Minibinder variants against a murein endopeptidase

The target is penicillin-insensitive murein endopeptidase from Janthinobacterium.

Target sequence: MLEVQPRDKRGFFILPQAPEDAGYYVYGNLHRMPHSGHMAQYAHPSLLSLIFYIEREWQAIDDRKFSIGNISIAEGLAYDKHVSHRKGIEMDLRPLRKDKLQGQSARVSRFDSVYDRSATIKLIQLFLRHPMVTKVFFNDEEIQKTIGAGRVRSLKGHDDHLHIEIREHG

Starting binder: MSKEDEEKLREPFIEEFLDSGPMIRVARRMKAQGYSDESIEEFIKALVEFHKKHYPELKKELDKHFDKVIDKVVKKR

In silico complex, binder last:
């Protein structure tokens, strides 16, 4: 049984941990140690709504789960030394793999033979269909060429994860 | 993005949210994971209130969807 605090002091909600019927899995330490703030999965309600919509759409076209890693830590204390990164509107995801490995061990980079570029394109395109999605960072140049370099951009260190941001809601 | 463009984008997005299925799925998932009924209600309410802020013309429809989700999953009748 998971003991999960659903809200932090900012009023953000932790991403519901994924049972077998979800289109996503989570990675990091949060599912072992809720409330630790060690891995960040507390999110603004708008990001959560997007995730729940996308997982439904993803399940209709693929039997693999996509991953969700960092979003924001509880209370934003140790994670957020920079004001711009504490709003729970950004998340990290791993690229898709050709096999169905999931969970903590399912690391993959754009350089690995198990990396599935075609599936990763499908996932990014699902997110980009929504007008709230403003930025995607991932260093795969073929994806940038296919989707558009203004939509998917390079950022140092983004070879083994995607970074997706949504529009701020002021 | 122009005001007209924003309005066009908002309509398709909000109609998919007004399908109560996604909210019912989330509420059932939270219940299976041991969340209290109060926590589930607070979570769904926060999502609905966020959308009411951005789509005030749909306030009644959003309140109806909140009631439907809560009645179906949390309060059980």
């Amino acid at each position: 049984m998971l003991e999960v605090q659903p809200r932090d002091k900012r009023g953000f909600f932790i991403l519901p941990q994924a049972p077998e019927d979800a289109g996503y899995y989570v990675y990091g330490n949060l599912h072992r140690m809720p409330h630790s703030g060690h891995m960040a999965q507390y999110a603004h309600p708008s990001l959560l709504s997007l995730i729940f919509y996308i997982e439904r759409e993803w399940q209709a076209i693929d039997d693999r789960k996509f991953s969700i890693g960092n979003i924001s830590i509880a209370e934003g204390l140790a994670y957020d030394k920079h004001v711009s990164h504490r709003k729970g509107i950004e998340m990290d995801l791993r690229p898709l793999r050709k096999d169905k490995l999931q969970g903590q061990s399912a690391r993959v980079s754009r350089f690995d033979s198990v990396y599935d570029r075609s599936a990763t394109i499908k996932l990014i395109q699902l997110f980009l269909r929504h007008p709230m999605v403003t930025k995607v960072f991932f260093n795969d140049e073929e994806i940038q060429k296919t989707i558009g370099a203004g939509r998917v951009r390079s950022l140092k260190g983004h070879d083994d994860h995607l970074h997706i941001e949504i529009r701020e809601h002021g | 993005m122009s005001k007209e463009d924003e309005e066009k984008l908002r309509e398709p997005f909000i109609e998919e949210f007004l399908d109560s299925g996604p909210m019912i799925r989330v509420a059932r998932r939270m219940k299976a994971q041991g969340y209290s009924d109060e926590s589930i209600e607070e979570f769904i309410k926060a999502l609905v209130e966020f959308h009411k802020k951005h789509y005030p013309e749909l306030k009644k429809e959003l309140d109806k969807h909140f009631d439907k989700v809560i009645d179906k999953v949390v309060k059980k009748r």

All structures and outcomes here are computed predictions, not measurements.

The first variant swaps binder R to F at position 10 (helix 1), P to I at 22 (helix 2) and E to D at 42 (helix 3). The starting binder has no reliable placement, so its contacts are unknown. Given these swaps, it is predicted to bind better. F10 lies against target H130, P131 and M132, I22 meets target Y53 and R56, and D42 pairs with target R7. Added hydrophobic surface may help anchor it. This becomes the incumbent.

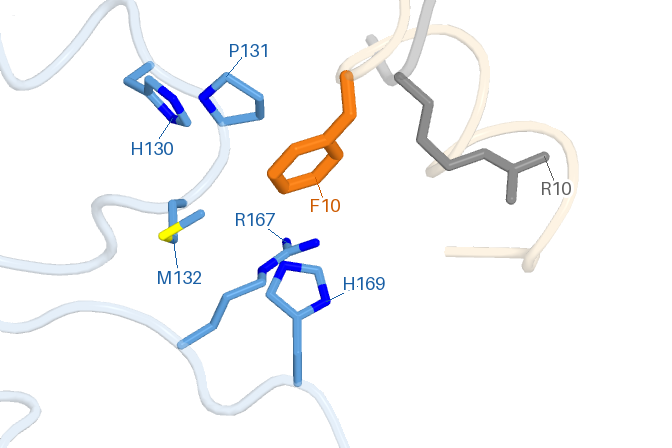
R to F at position 10 near target H130, P131 and M132, with the old side chain gray, the new orange and target residues blue. In every panel, a dashed line is a polar contact in that particular model; the discussion ignores those that don't recur across predictions.

Next come E to A at position 16, V to E at 26, F to K at 50 and K to T at 53. Binder E16, in a loop, pairs with target R56, V26 touches target F52, F50 covers target H44, P45, S46 and H169, and K53 hydrogen-bonds to target G170. With these swaps, the modelled complex seems far more loosely bound. No dependable pose remains, perhaps because charges replace hydrophobic packing.

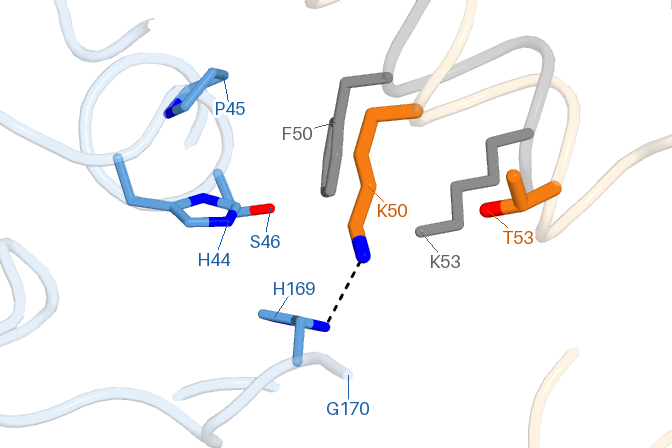
F to K at position 50 and K to T at 53, beside target P45, H169 and G170.

The next variant has L to R at position 9, I to E at 22, R to N at 29 and D to W at 42. Binder L9 touches target P131, I22 target Y53 and R56, and D42 target R7, while R29 pairs with target D21 and E55. There is reason to expect weaker binding. Placement becomes uncertain, and lost packing or lost salt bridges could each be responsible.

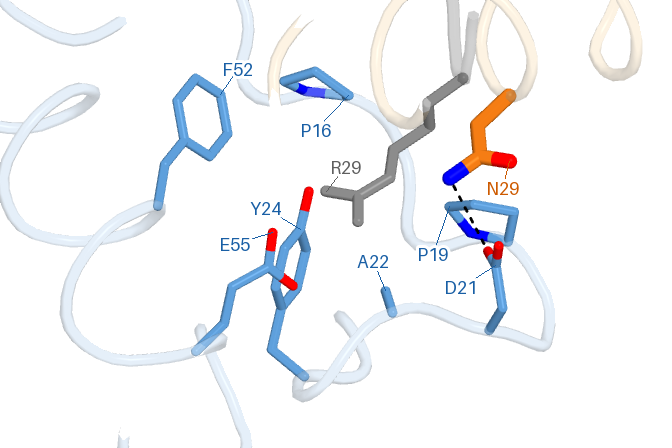
R to N at position 29, near target D21 and E55.

Now E goes to K at position 16, S to T at 20, R to K at 29 and H to K at 54. Binder E16 and R29 form salt bridges, S20 grazes target R56, and H54 touches target H169. Of the incumbent and this variant, neither is predicted to bind better. K16 still touches target Y53 and K29 keeps the bridge to target E55, which may cushion the change. The incumbent stays.

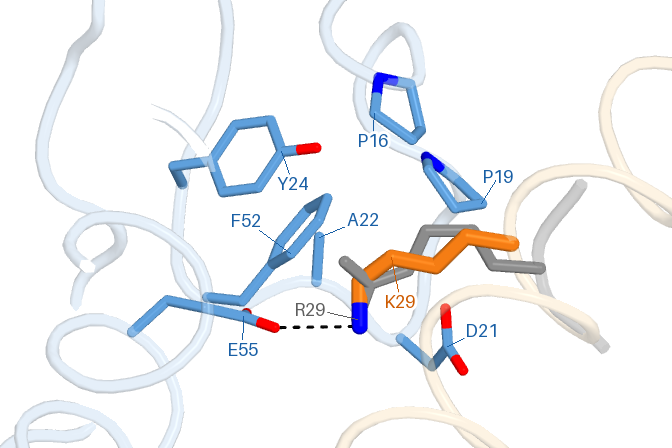
R to K at position 29, near target P19, D21 and E55.

In helix 3, L becomes Q at position 47 and H becomes M at 54, where the old residues touch target P45 and H169 respectively. Given these swaps, the binder is expected to bind no differently. Q47 hydrogen-bonds to the backbone of target P45, possibly offsetting lost packing, and M54 only brushes target H169. Neither is kept.

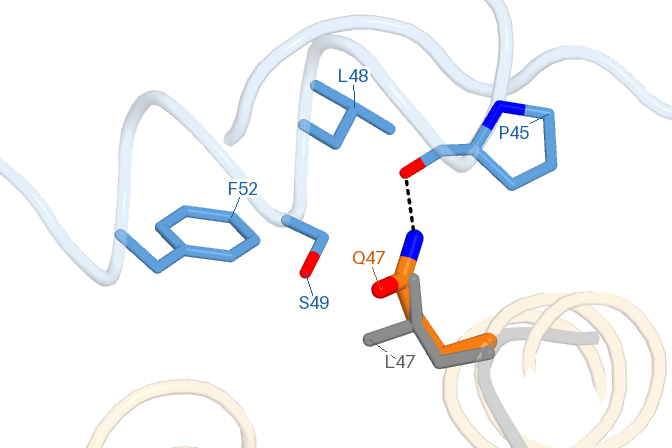
L to Q at position 47, near target P45 and L48.

The following variant has L to W at position 9, which touches target P131, and R to N at 29, which bridges to target D21 and E55. The modelled complex seems just as tightly bound. W9 spreads over target H130, P131 and M132 while binder F10 withdraws from part of that patch, apparently an even trade. N29 hydrogen-bonds to target D21, suggesting the salt bridges are dispensable here. The incumbent stays.

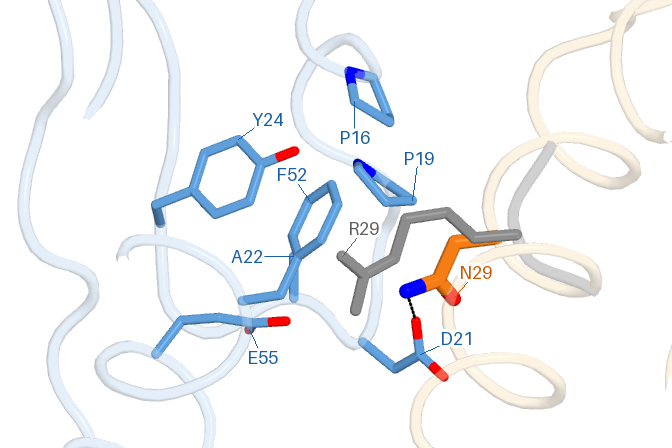
R to N at position 29, beside target P19 and D21.

Next are F to Y at position 10, which rests on target H130, P131 and M132, and R to K at 29, opposite target D21 and E55. There is reason to expect that these weaken binding. The model no longer settles on a pose. Since K29 was tolerated earlier, suspicion falls on the tyrosine hydroxyl meeting a largely nonpolar patch.

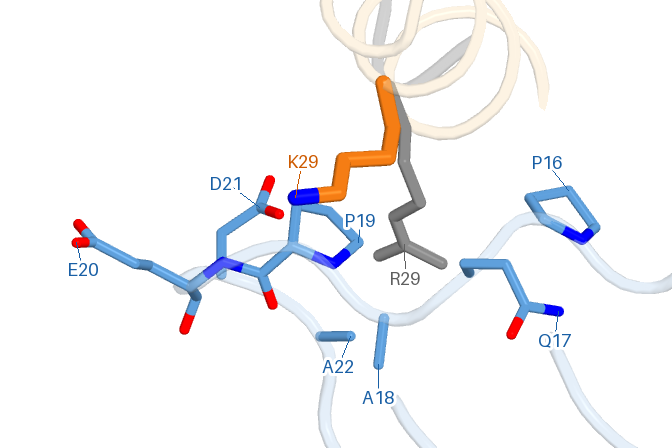
R to K at position 29, overlaid on the earlier pose near target P19 and D21.

Helix 3 then takes L to I at position 47, against target P45, and H to E at 54, against target H169. Of the two designs, the better predicted binder is the variant. I47 now reaches target L48 as well as P45, while E54 scarcely contacts target H169. The branched side chain may fit this nonpolar surface better, though its effect is not isolated. Both swaps enter the incumbent.

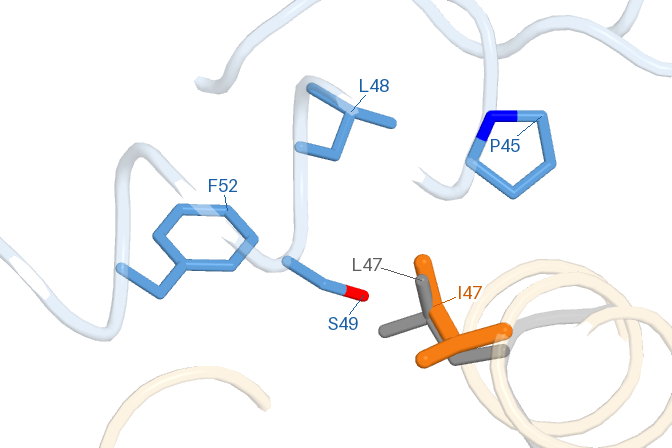
L to I at position 47, near target P45 and L48.

Now F goes to V at loop position 13 and K to E at 53. Binder F13 lies on target Y53, H130 and P131, and K53 has no lasting contact. Given these swaps, the binder is predicted to bind worse. V13 reaches only target H130, E53 reaches nothing, and binder F10 loses packing too. The patch is probably left poorly covered.

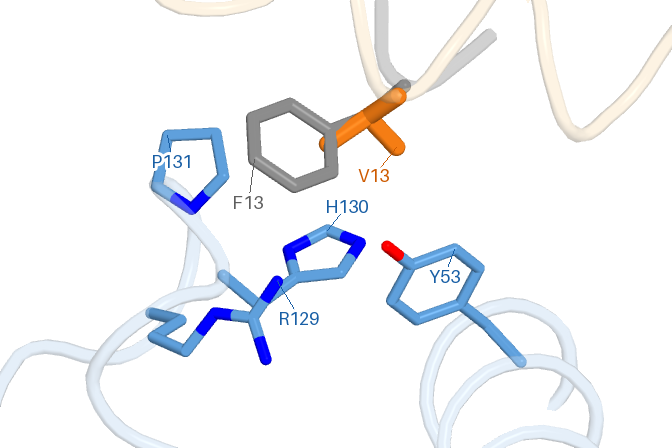
F to V at position 13, near target Y53, H130 and P131.

The next swaps are L to E at position 9, beside target P131, and F to M at 43, in helix 3 against target F13, L48 and F52. With these, the modelled complex seems more tightly bound. E9 leaves the interface and M43 keeps the same partners, while binder I47 gains target F52 and F50 gains target M132. Flexible methionine may let the helix seat better. This is the new incumbent.

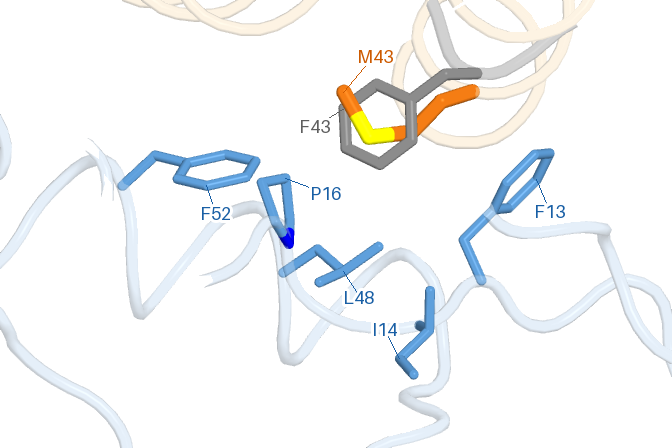
F to M at position 43, among target F13, L48 and F52.

Then come E to Y at position 6, which has no steady partner, and E to Q at 16, which touches target Y53 near the like-charged target E57. There is reason to expect weaker binding. Y6 finds no partner, Q16 only skims target Y53, and binder H51 loses its hydrogen bond to target S49. Charge alone is an unlikely cause, since K16 was tolerated.

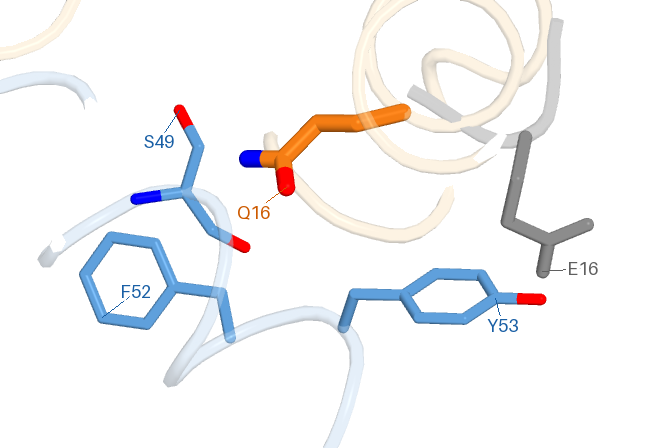
E to Q at position 16 near target Y53, with the old binder overlaid on the new pose.

Another variant has Q to M at position 33, S to D at 39 and R to Q at 77. Binder Q33, in helix 2, touches target P19 and hydrogen-bonds to the backbone of target Q17, S39 grazes target F13, and terminal R77 is free. Between incumbent and variant, the prediction favors the variant. M33 lies along target P16, Q17 and P19, and D39 meets target P6. Broader packing on these proline-rich loops may help. All three swaps carry forward.

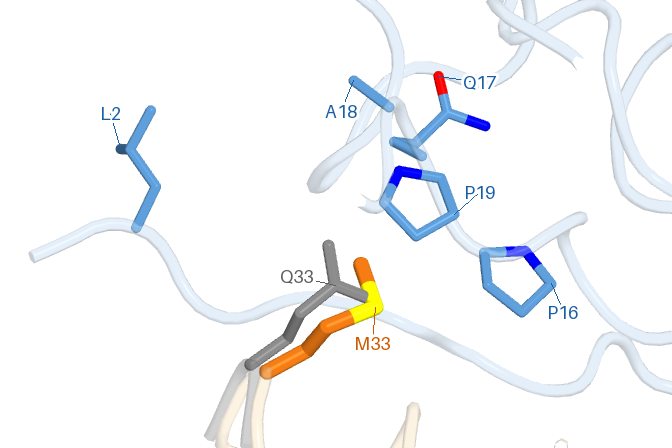
Q to M at position 33, along target P16, Q17 and P19.

Next are F to Q at position 13, R to Y at 25, F to L at 50 and K to M at 53. Binder F13 covers target Y53 and R129 to P131, R25 in helix 2 hydrogen-bonds to target D21 and Q59, F50 rests on target S46, M132 and H169, and K53 brushes target G170. Given these swaps, the binder is expected to bind far worse. The pose shifts, with Y25 on target F52 and R56, and Q13, L50 and M53 making little or no contact. Several anchors appear to go at once.

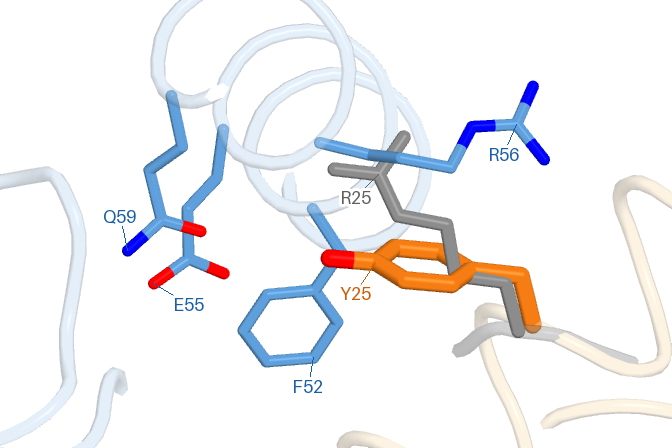
R to Y at position 25 near target F52 and R56, with the old binder overlaid on the new pose.

Now R goes to T at position 25, which hydrogen-bonds to target D21 and Q59, and A to P at 46, which touches target F13 and P45. The modelled complex seems much more loosely bound. T25 merely grazes target R56, P46 keeps only target P45, and binder E54 loses a salt bridge to target R167. Threonine is probably too short, and proline may distort helix 3.

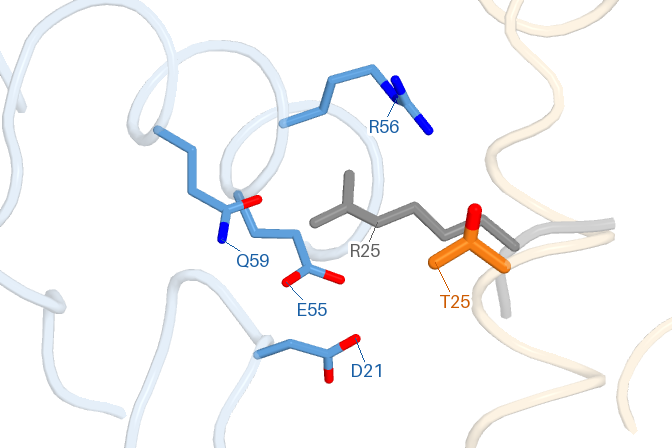
R to T at position 25, near target D21, R56 and Q59.

The next variant has V to A at position 26, D to Y at 42, F to Y at 50 and E to H at 54. The old residues meet target F52, F13, M132 and R167 respectively. There is reason to expect far weaker binding. A26 still touches target F52, Y42 spreads onto target R7 and G11, and Y50 and H54 hydrogen-bond to the target backbone at R167 and E168. The salt bridge at 54 disappears and binder M23 and I47 leave target F52, losses that may outweigh the new contacts.

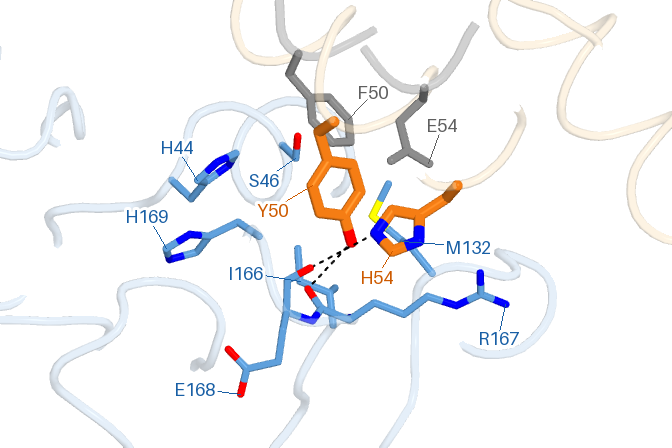
F to Y at position 50 and E to H at 54, near target R167, E168 and H169.

Then E goes to Y at position 6, F to P at 13, M to Q at 33 and I to M at 70, in helix 4. Binder F13 covers target Y53 and R129 to P131, M33 lies on target P16, Q17 and P19, and E6 and I70 have no steady partners. Of the two designs, the variant is the better predicted binder. Y6 brushes target Q125, Q33 regains its hydrogen bond to target Q17, and P13 and M70 make no lasting contact. Binder P12 now meets target R129, and F17 meets target Y53. Unlike valine or glutamine, proline may reshape the loop so that neighbors take over. All four swaps are kept.

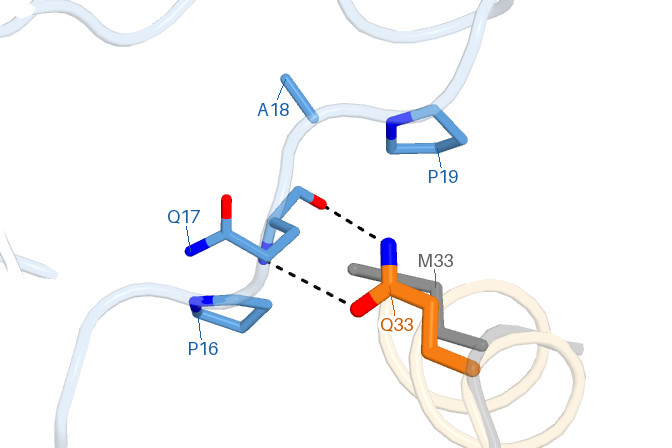
M to Q at position 33, beside target Q17 and P19.

This last variant is the best overall, predicted to bind far better than the start, with a confidently modelled interface.

Final binder: MSKEDYEKEFEPPIEEFLDSGIMIRVARRMKAQGYSDEDIEDMIKAIVEFHKKEYPELKKELDKHFDKVMDKVVKKQ

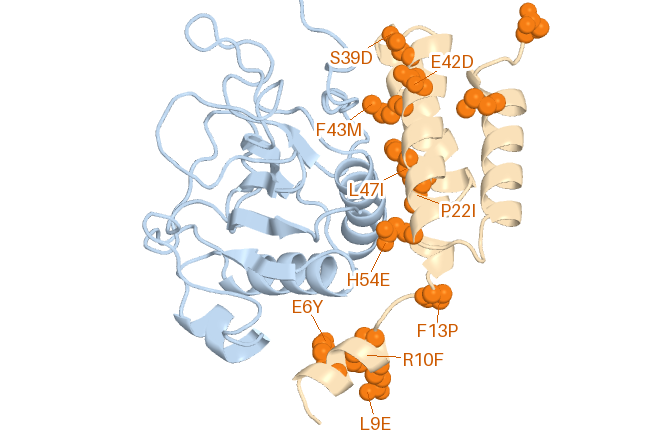
The final complex, with the target pale blue, the binder pale orange and side chains that differ from the start as orange spheres.

The predictions favor a hydrophobic center on target P45, L48, F52 and Y53, supplied by binder I22, V26, M43 and I47, with small A46 alongside. They favor phenylalanine at binder positions 17 and 50 to cover target H130, P131, M132 and H169, and at 10, whose backbone bonds to target R129. Around the rim, they favor binder R25 and R29 facing target E55, and acidic binder E7, D19, D42 and E54 facing target R151, R56, R7 and R167, though position 29 tolerates lysine or asparagine.

Since swaps always come in groups, individual blame is uncertain. Still, the predictions argue against charges at binder positions 22, 26 or 50, tyrosine at 10 or 50, bulky aromatics at 42, proline at 46, replacing R25, and shrinking position 13 unless neighboring residues cover its patch.